Client: Which surface of the target, a lipocalin-like domain-containing protein from Gammaproteobacteria, does this minibinder cover?
The target sequence is: MLKKNERKMNRFIGKWKITEMEQWDKEYIDFIEPGYFRFDNSNQGKFVFGTVSGFMDCRYDKNKSPRNVEFSWEGASEYDSVSGRGWFELTSENSISGMLFIHNGDQSWVKAMRE
The starting binder is: SEFYELVASIFKLFAKYRKMVDDIGSDDEEKLEEILEEAEKELYEQFGNLENIDEVLELMKKLLKIFFVNKDSMTIGDKLNPKKDFVKKLMEIL

Computed backbone of the complex, before any changes:
């Protein structure tokens, strides 16, 4: 009997709860809603943390089962438009680690776990 | 949680008025005062039953004034910092 995940080549797809960021504490990350990164089909995704939300344009490494993703993003913090870039790598089957960069602003490493 | 929902609601009010301050000239103290008065009215209108409302108002005015003075030297990304500062200090008040 085939496993449910046999057809899923991209292990980034899904929602990843932010566990820690360098620049922001957990109270701030989650104050509107629990912070997350979500990777979707068609190389898209979304994240939220603190006052920031963004939509990602993702590029995966060329492996059949990618272990790295790079992205640019556009989004908002309420009445301000913001954008940037970032990347993640799989650190285990259920964890990722990477960087988020805010254009002309702060940067932070990010750790997240599969929900 | 009801606590974080309250924090988020008050933050949205701060963010609105911070944007209004961002949109005026950095030497336009008269318009700043008009914005602060409008913010006070709206804060009391929406959150008039909040026990710590005077502390919240003073925080809001203080950070809007600091932002007004400094905004021309901030990058777009750096303008997020007043929002983080407001949220963190608001949580301490509430």
């Amino acid at each position: 009997m085939l496993k449910k995940n046999e057809r899923k080549m991209n292990r980034f797809i899904g929602k990843w709860k932010i566990t820690e960021m360098e620049q922001w504490d957990k109270e701030y990350i989650d104050f509107i809603e629990p912070g997350y990164f979500r990777f979707d089909n068609s190389n898209q995704g979304k994240f939220v943390f603190g006052t920031v939300s963004g939509f990602m344009d993702c590029r995966y490494d060329k492996n059949k089962s990618p272990r790295n993703v790079e992205f640019s993003w556009e989004g908002a913090s309420e009445y301000d438009s913001v954008s940037g870039r970032g990347w993640f790598e799989l650190t285990s089957e259920n964890s990722i680690s990477g960087m988020l960069f805010i254009h002309n602003g702060d940067q932070s490493w990010v750790k997240a776990m599969r929900e | 949680s009801e606590f974080y929902e309250l924090v988020a609601s008050i933050f949205k009010l701060f963010a609105k008025y911070r944007k209004m301050v961002d949109d005026i000239g950095s030497d336009d103290e008269e318009k700043l005062e008009e914005i602060l008065e409008e913010a006070e009215k709206e804060l009391y209108e929406q959150f008039g039953n909040l026990e710590n409302i005077d502390e919240v108002l003073e925080l809001m005015k203080k950070l809007l004034k600091i932002f007004f003075v400094n905004k021309d030297s901030m990058t777009i990304g750096d303008k997020l910092n007043p929002k983080k500062d407001f949220v963190k200090k608001l949580m301490e008040i509430l």

Consultant: Binder helices 1 and 4 cover a patch of aromatic and aliphatic target residues, including Y28, F31, Y79, V82 and I102, interspersed with acidic ones such as D25, E78, D80 and D106. Every structure and outcome here is computed, and none is measured.

Client: The first step is D22Y. Binder D22 sits in helix 1, near the like charge of target D80. Does the swap reduce predicted binding?

Consultant: Yes, it reduces it sharply. Y22 finds no lasting contact. Removing a repulsion ought to help, so the contacts leave this loss unexplained.

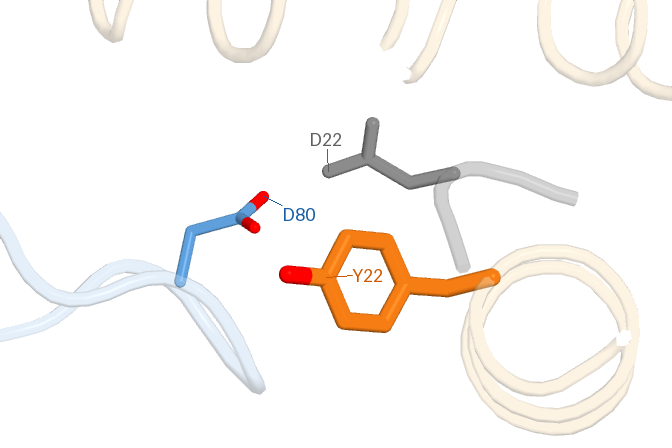
D22Y near target D80, with the old side chain gray, the new one orange and target residues blue. In every panel, a dashed line is a polar contact in that particular model; some don't hold up in repeat predictions, and the text doesn't count them.

Client: Binder N81, in helix 4, grazes target D106. Would N81R be expected to hurt the grip?

Consultant: No, it would improve it. R81 forms a salt bridge with D106, probably because arginine brings both reach and opposite charge. Binder A8 also settles against target F31. This becomes the current lead.

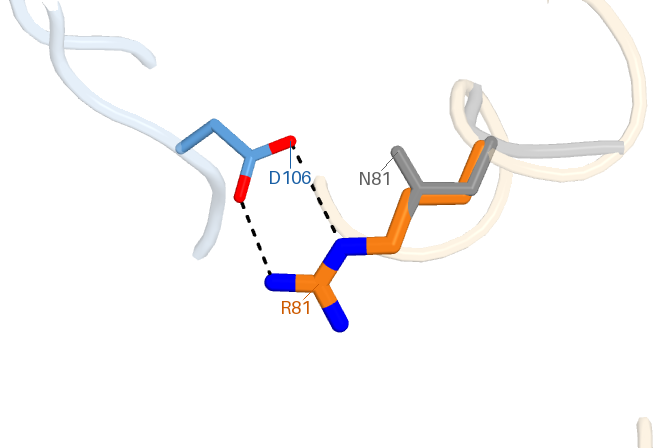
N81R with target D106.

Client: Binder L80, also in helix 4, rests on target V82 and I102. True or false: L80A is predicted to bind less tightly than the current lead.

Consultant: True, far less tightly, and no reliable binding arrangement emerges. Alanine is probably too short to fill that hydrophobic spot.

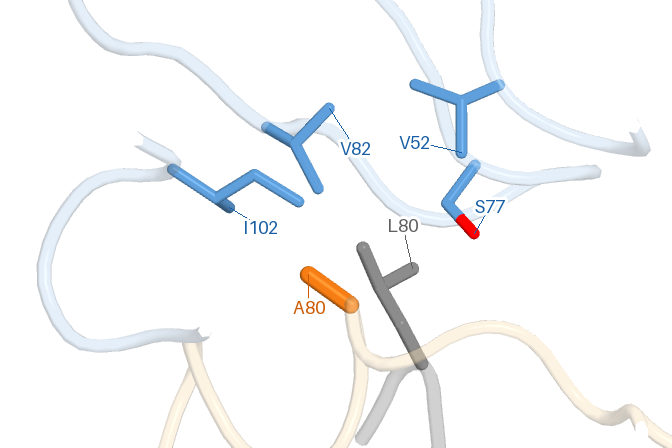
L80A with target V52, S77, V82 and I102.

Client: Binder K19, in helix 1, lies against target Y79. Does K19N cost us predicted binding?

Consultant: Yes, a great deal, and the binder's placement becomes uncertain. Small, polar asparagine may cover the tyrosine ring poorly compared with lysine's long carbon chain.

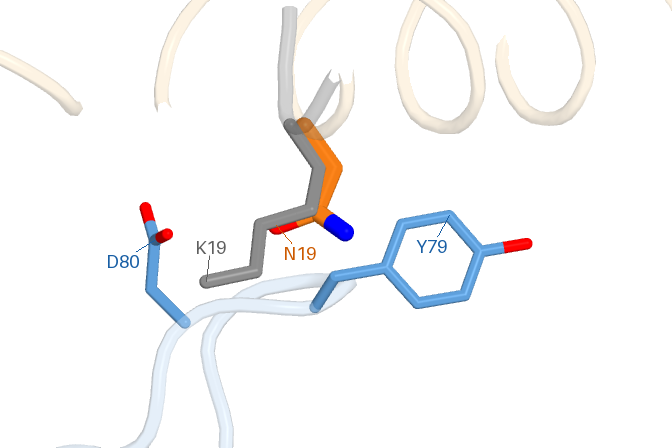
K19N with target Y79 and D80.

Client: Binder Y4, early in helix 1, contacts target F31. Does Y4W render the binder less effective in the predictions?

Consultant: No, it is about equally effective. W4 lies against target E27 and F31, so either aromatic side chain seems to serve. The current lead keeps Y4.

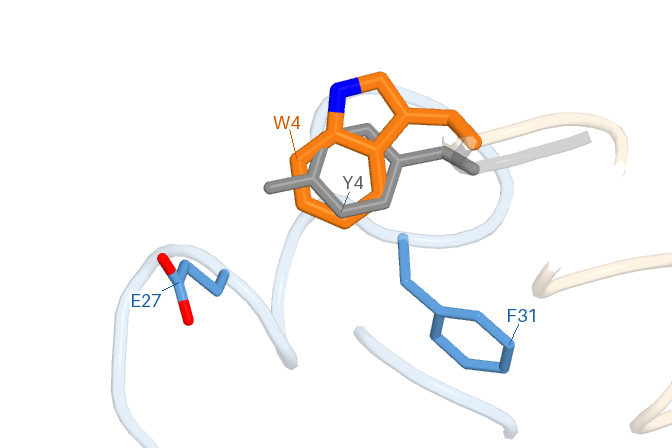
Y4W with target E27 and F31.

Client: Binder K16, in helix 1, only brushes target Y79. Does K16W reduce predicted binding?

Consultant: Yes, greatly, and the complex has no dependable geometry. A bulky ring may not fit there, or the positive charge may matter near this acidic surface. So light a contact cannot settle which.

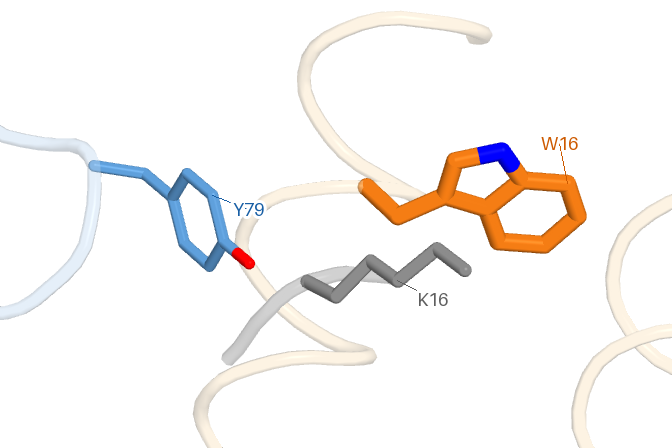
K16W laid onto the earlier design's pose, with target Y79.

Client: The next step combines F11Y, K19H and I66E. In helix 1, binder F11 touches target F31, T51 and E78, while K19 touches target Y79. Binder I66, in helix 3, has no regular contact. Would these be expected to hurt the grip?

Consultant: No, they would improve it, and all three enter the current lead. Y11 keeps the old packing and adds a hydrogen bond to E78, H19 still rests on Y79, and E66 stays clear of the target. The new hydroxyl is a plausible contributor, but no swap can be credited alone.

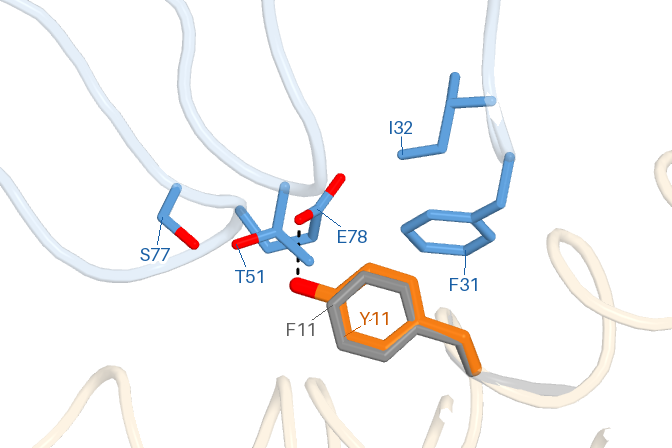
F11Y with target F31, I32, T51, S77 and E78.

Client: Now L80F, replacing the binder leucine on target V82 and I102. True or false: it is predicted to bind less tightly than the current lead.

Consultant: True, by a wide margin. F80 keeps I102 and reaches target W24, Y28 and V52, but leaves V82. Binder K84 also meets W24. Since alanine fares badly too, the site probably favors leucine's particular size and shape.

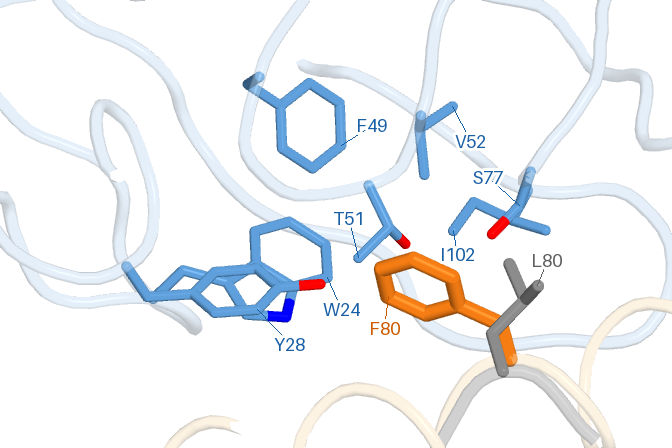
L80F with target W24, Y28, F49, T51, V52, S77 and I102.

Client: Binder E51 sits in a loop, with no persistent target contact. Does E51K cost us predicted binding?

Consultant: No cost; binding holds. K51 makes no lasting contact either, which probably explains why reversing the charge matters so little. The current lead keeps E51.

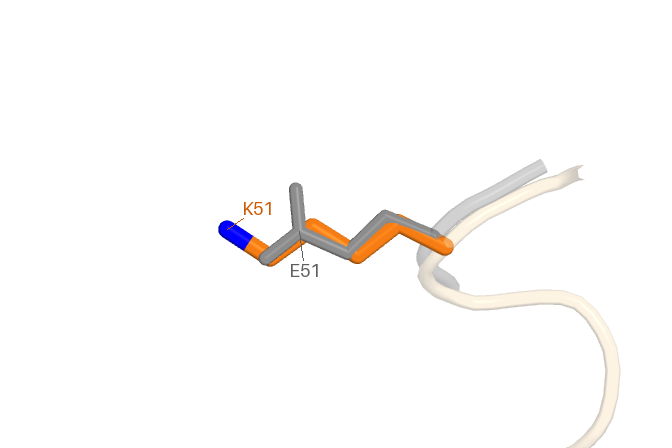
E51K, with no target residue close enough to draw.

Client: Consider Y4D, V7I and K83V together. Binder Y4 now hydrogen-bonds to target E27 and touches E27 and F31, and binder V7 also touches F31. In helix 4, binder K83 hydrogen-bonds to target S77, backbone included, and forms a salt bridge with target D80. Do these render the binder less effective in the predictions?

Consultant: Yes, much less effective. D4 and I7 still touch F31, but position 4 loses E27. V83 only leans on target T51, while binder K84 picks up target W24. Losing lysine's polar network is a likely cause, as is placing aspartate near an acidic surface, but this step cannot separate them.

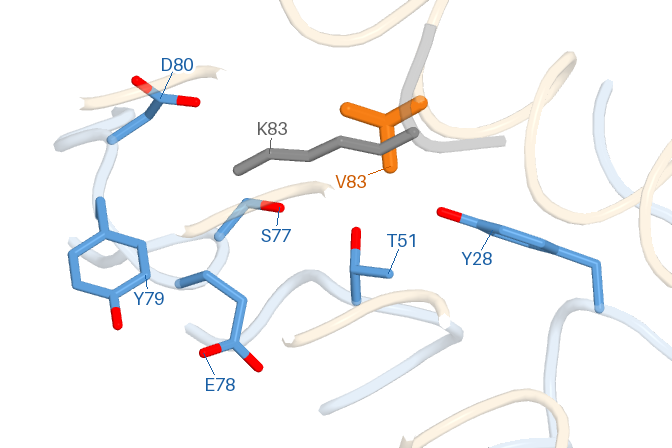
K83V with target Y28, T51, S77, E78, Y79 and D80.

Client: Binder L6, in helix 1, has no stable contact with the target. Does L6N reduce predicted binding?

Consultant: No, binding holds, even as binder K84 gains contact with target W24. N6 also stays off the target, presumably why it is tolerated. The swap is not kept.

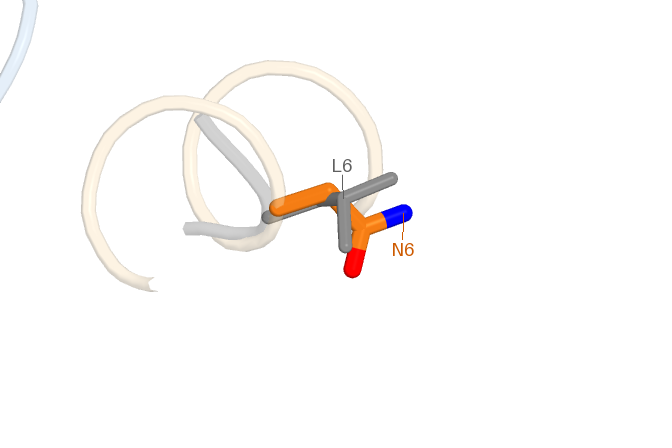
L6N, with no target residue close enough to draw.

Client: Binder K12, in helix 1, skims target E78. Would K12R be expected to hurt the grip?

Consultant: No, binding should hold steady. R12 brushes target I32 instead. The charge is conserved and both contacts are marginal, so little seems at stake. The current lead keeps K12.

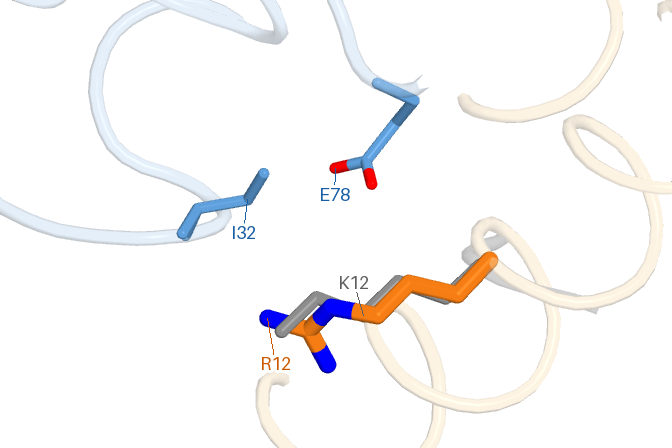
K12R with target I32 and E78.

Client: This step joins K16N, L80F and K84I. Binder K16 lies on target Y79, L80 on target V82 and I102, and K84, in helix 4, on target Y28. True or false: the variant is predicted to bind less tightly than the current lead.

Consultant: True, much less tightly. N16 keeps Y79, and I84 touches target W24 and Y28. F80 meets target S77, D80 and V82 but leaves I102, and binder K88 loses a salt bridge with target E27. L80F is damaging alone and could account for this, so the other swaps remain unjudged.

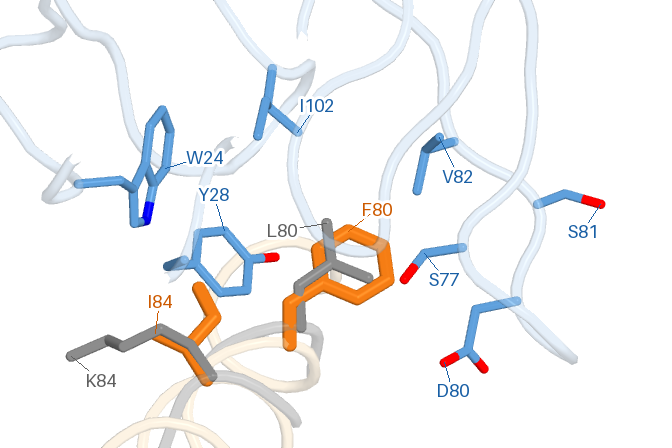
L80F and K84I with target W24, Y28, S77, D80, S81, V82 and I102.

Client: Take A15S, R18K and L80R. In helix 1, binder A15 sits against target E78 and Y79, and R18 forms a salt bridge with target D80. Binder L80 rests on target V82 and I102. Do these cost us predicted binding?

Consultant: Yes, heavily, and the binder sits differently. S15 hydrogen-bonds to Y79, K18 lies against Y79 instead of pairing with D80, and R80 holds no contact. A charged side chain probably suits leucine's hydrophobic site poorly, though the other swaps may contribute.

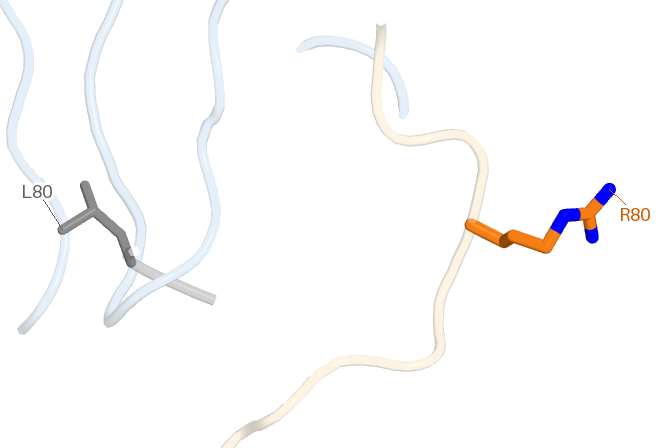
L80R, with the old binder laid onto the new pose and no target residue close enough to draw.

Client: What about Y4N, H19I and G77Q? Binder Y4 engages target E27 and F31, and H19 rests on target Y79. Binder G77, in helix 4, lightly touches target I102 through G105. Do these render the binder less effective in the predictions?

Consultant: Yes, far less effective. N4 only grazes F31, while I19 keeps Y79. Q77 contacts target G105 and hydrogen-bonds to D106, and binder K84 gains target W24. However, binder A15 loses Y79, and binder T75 loses its hydrogen bond to the backbone of target N104. Glutamine may crowd that loop, or the missing ring at position 4 may matter; neither is isolated.

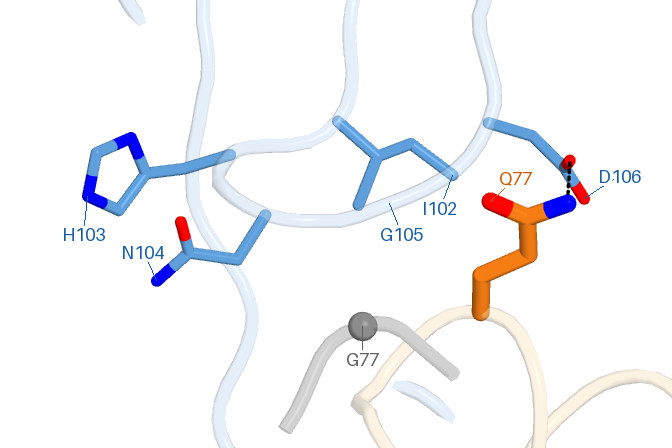
G77Q with target I102, H103, N104, G105 and D106.

Client: Binder F3, in helix 1, makes no consistent target contact. Does F3R reduce predicted binding?

Consultant: No, binding holds. R3 forms a salt bridge with target E27, and binder Y4 and A8 gain target D30 and I32, respectively. But binder K88 loses its own bridge to E27, and T75 loses its bond to target N104. Gains and losses may cancel, and the swap is not kept.

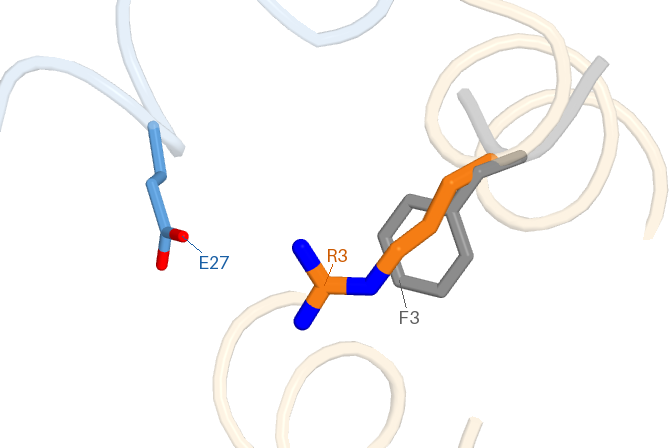
F3R with target E27.

Client: Which design is best overall?

Consultant: The one carrying F11Y, K19H, I66E and N81R. It is predicted to bind far better than the start, with a confidently modelled interface.
Its sequence is: SEFYELVASIYKLFAKYRHMVDDIGSDDEEKLEEILEEAEKELYEQFGNLENIDEVLELMKKLLKEFFVNKDSMTIGDKLRPKKDFVKKLMEIL

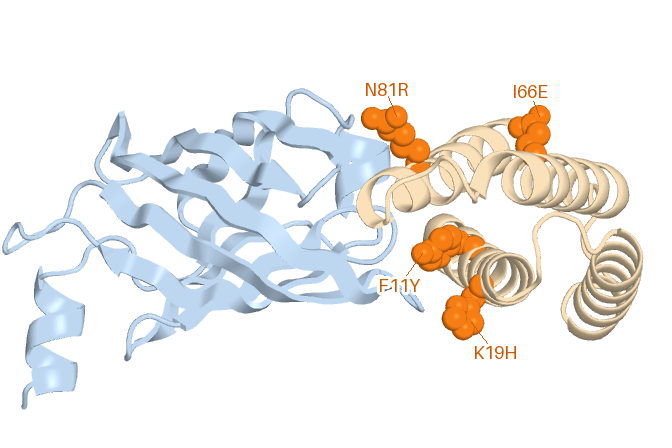
The final complex, with the target pale blue, the binder pale orange and side chains that differ from the start as orange spheres.

Client: So what does this target want from a binder?

Consultant: The predictions favor hydrophobic packing supported by well-placed positive charges. In helix 4, they favor leucine at binder position 80, against target V82 and I102, and arginine at 81, reaching target D106. The best design also pairs binder R18 and K83 with target D80, and binder K88 with target D25 and E27, though none of these three is tested alone.

Around target F31, it places binder Y4, V7, A8, Y11, V87 and M91. Position 4 accepts tyrosine or tryptophan, and Y11 adds a hydrogen bond to target E78. Against target Y79, the favored designs have a small alanine at 15, lysine at 16, and lysine or histidine at 19.

The predictions argue against alanine or phenylalanine at binder position 80, tryptophan at 16, asparagine at 19 and tyrosine at 22. Binder positions 3, 6, 12 and 51 tolerate the swaps tried, and an extra contact seems of little use when it displaces existing ones.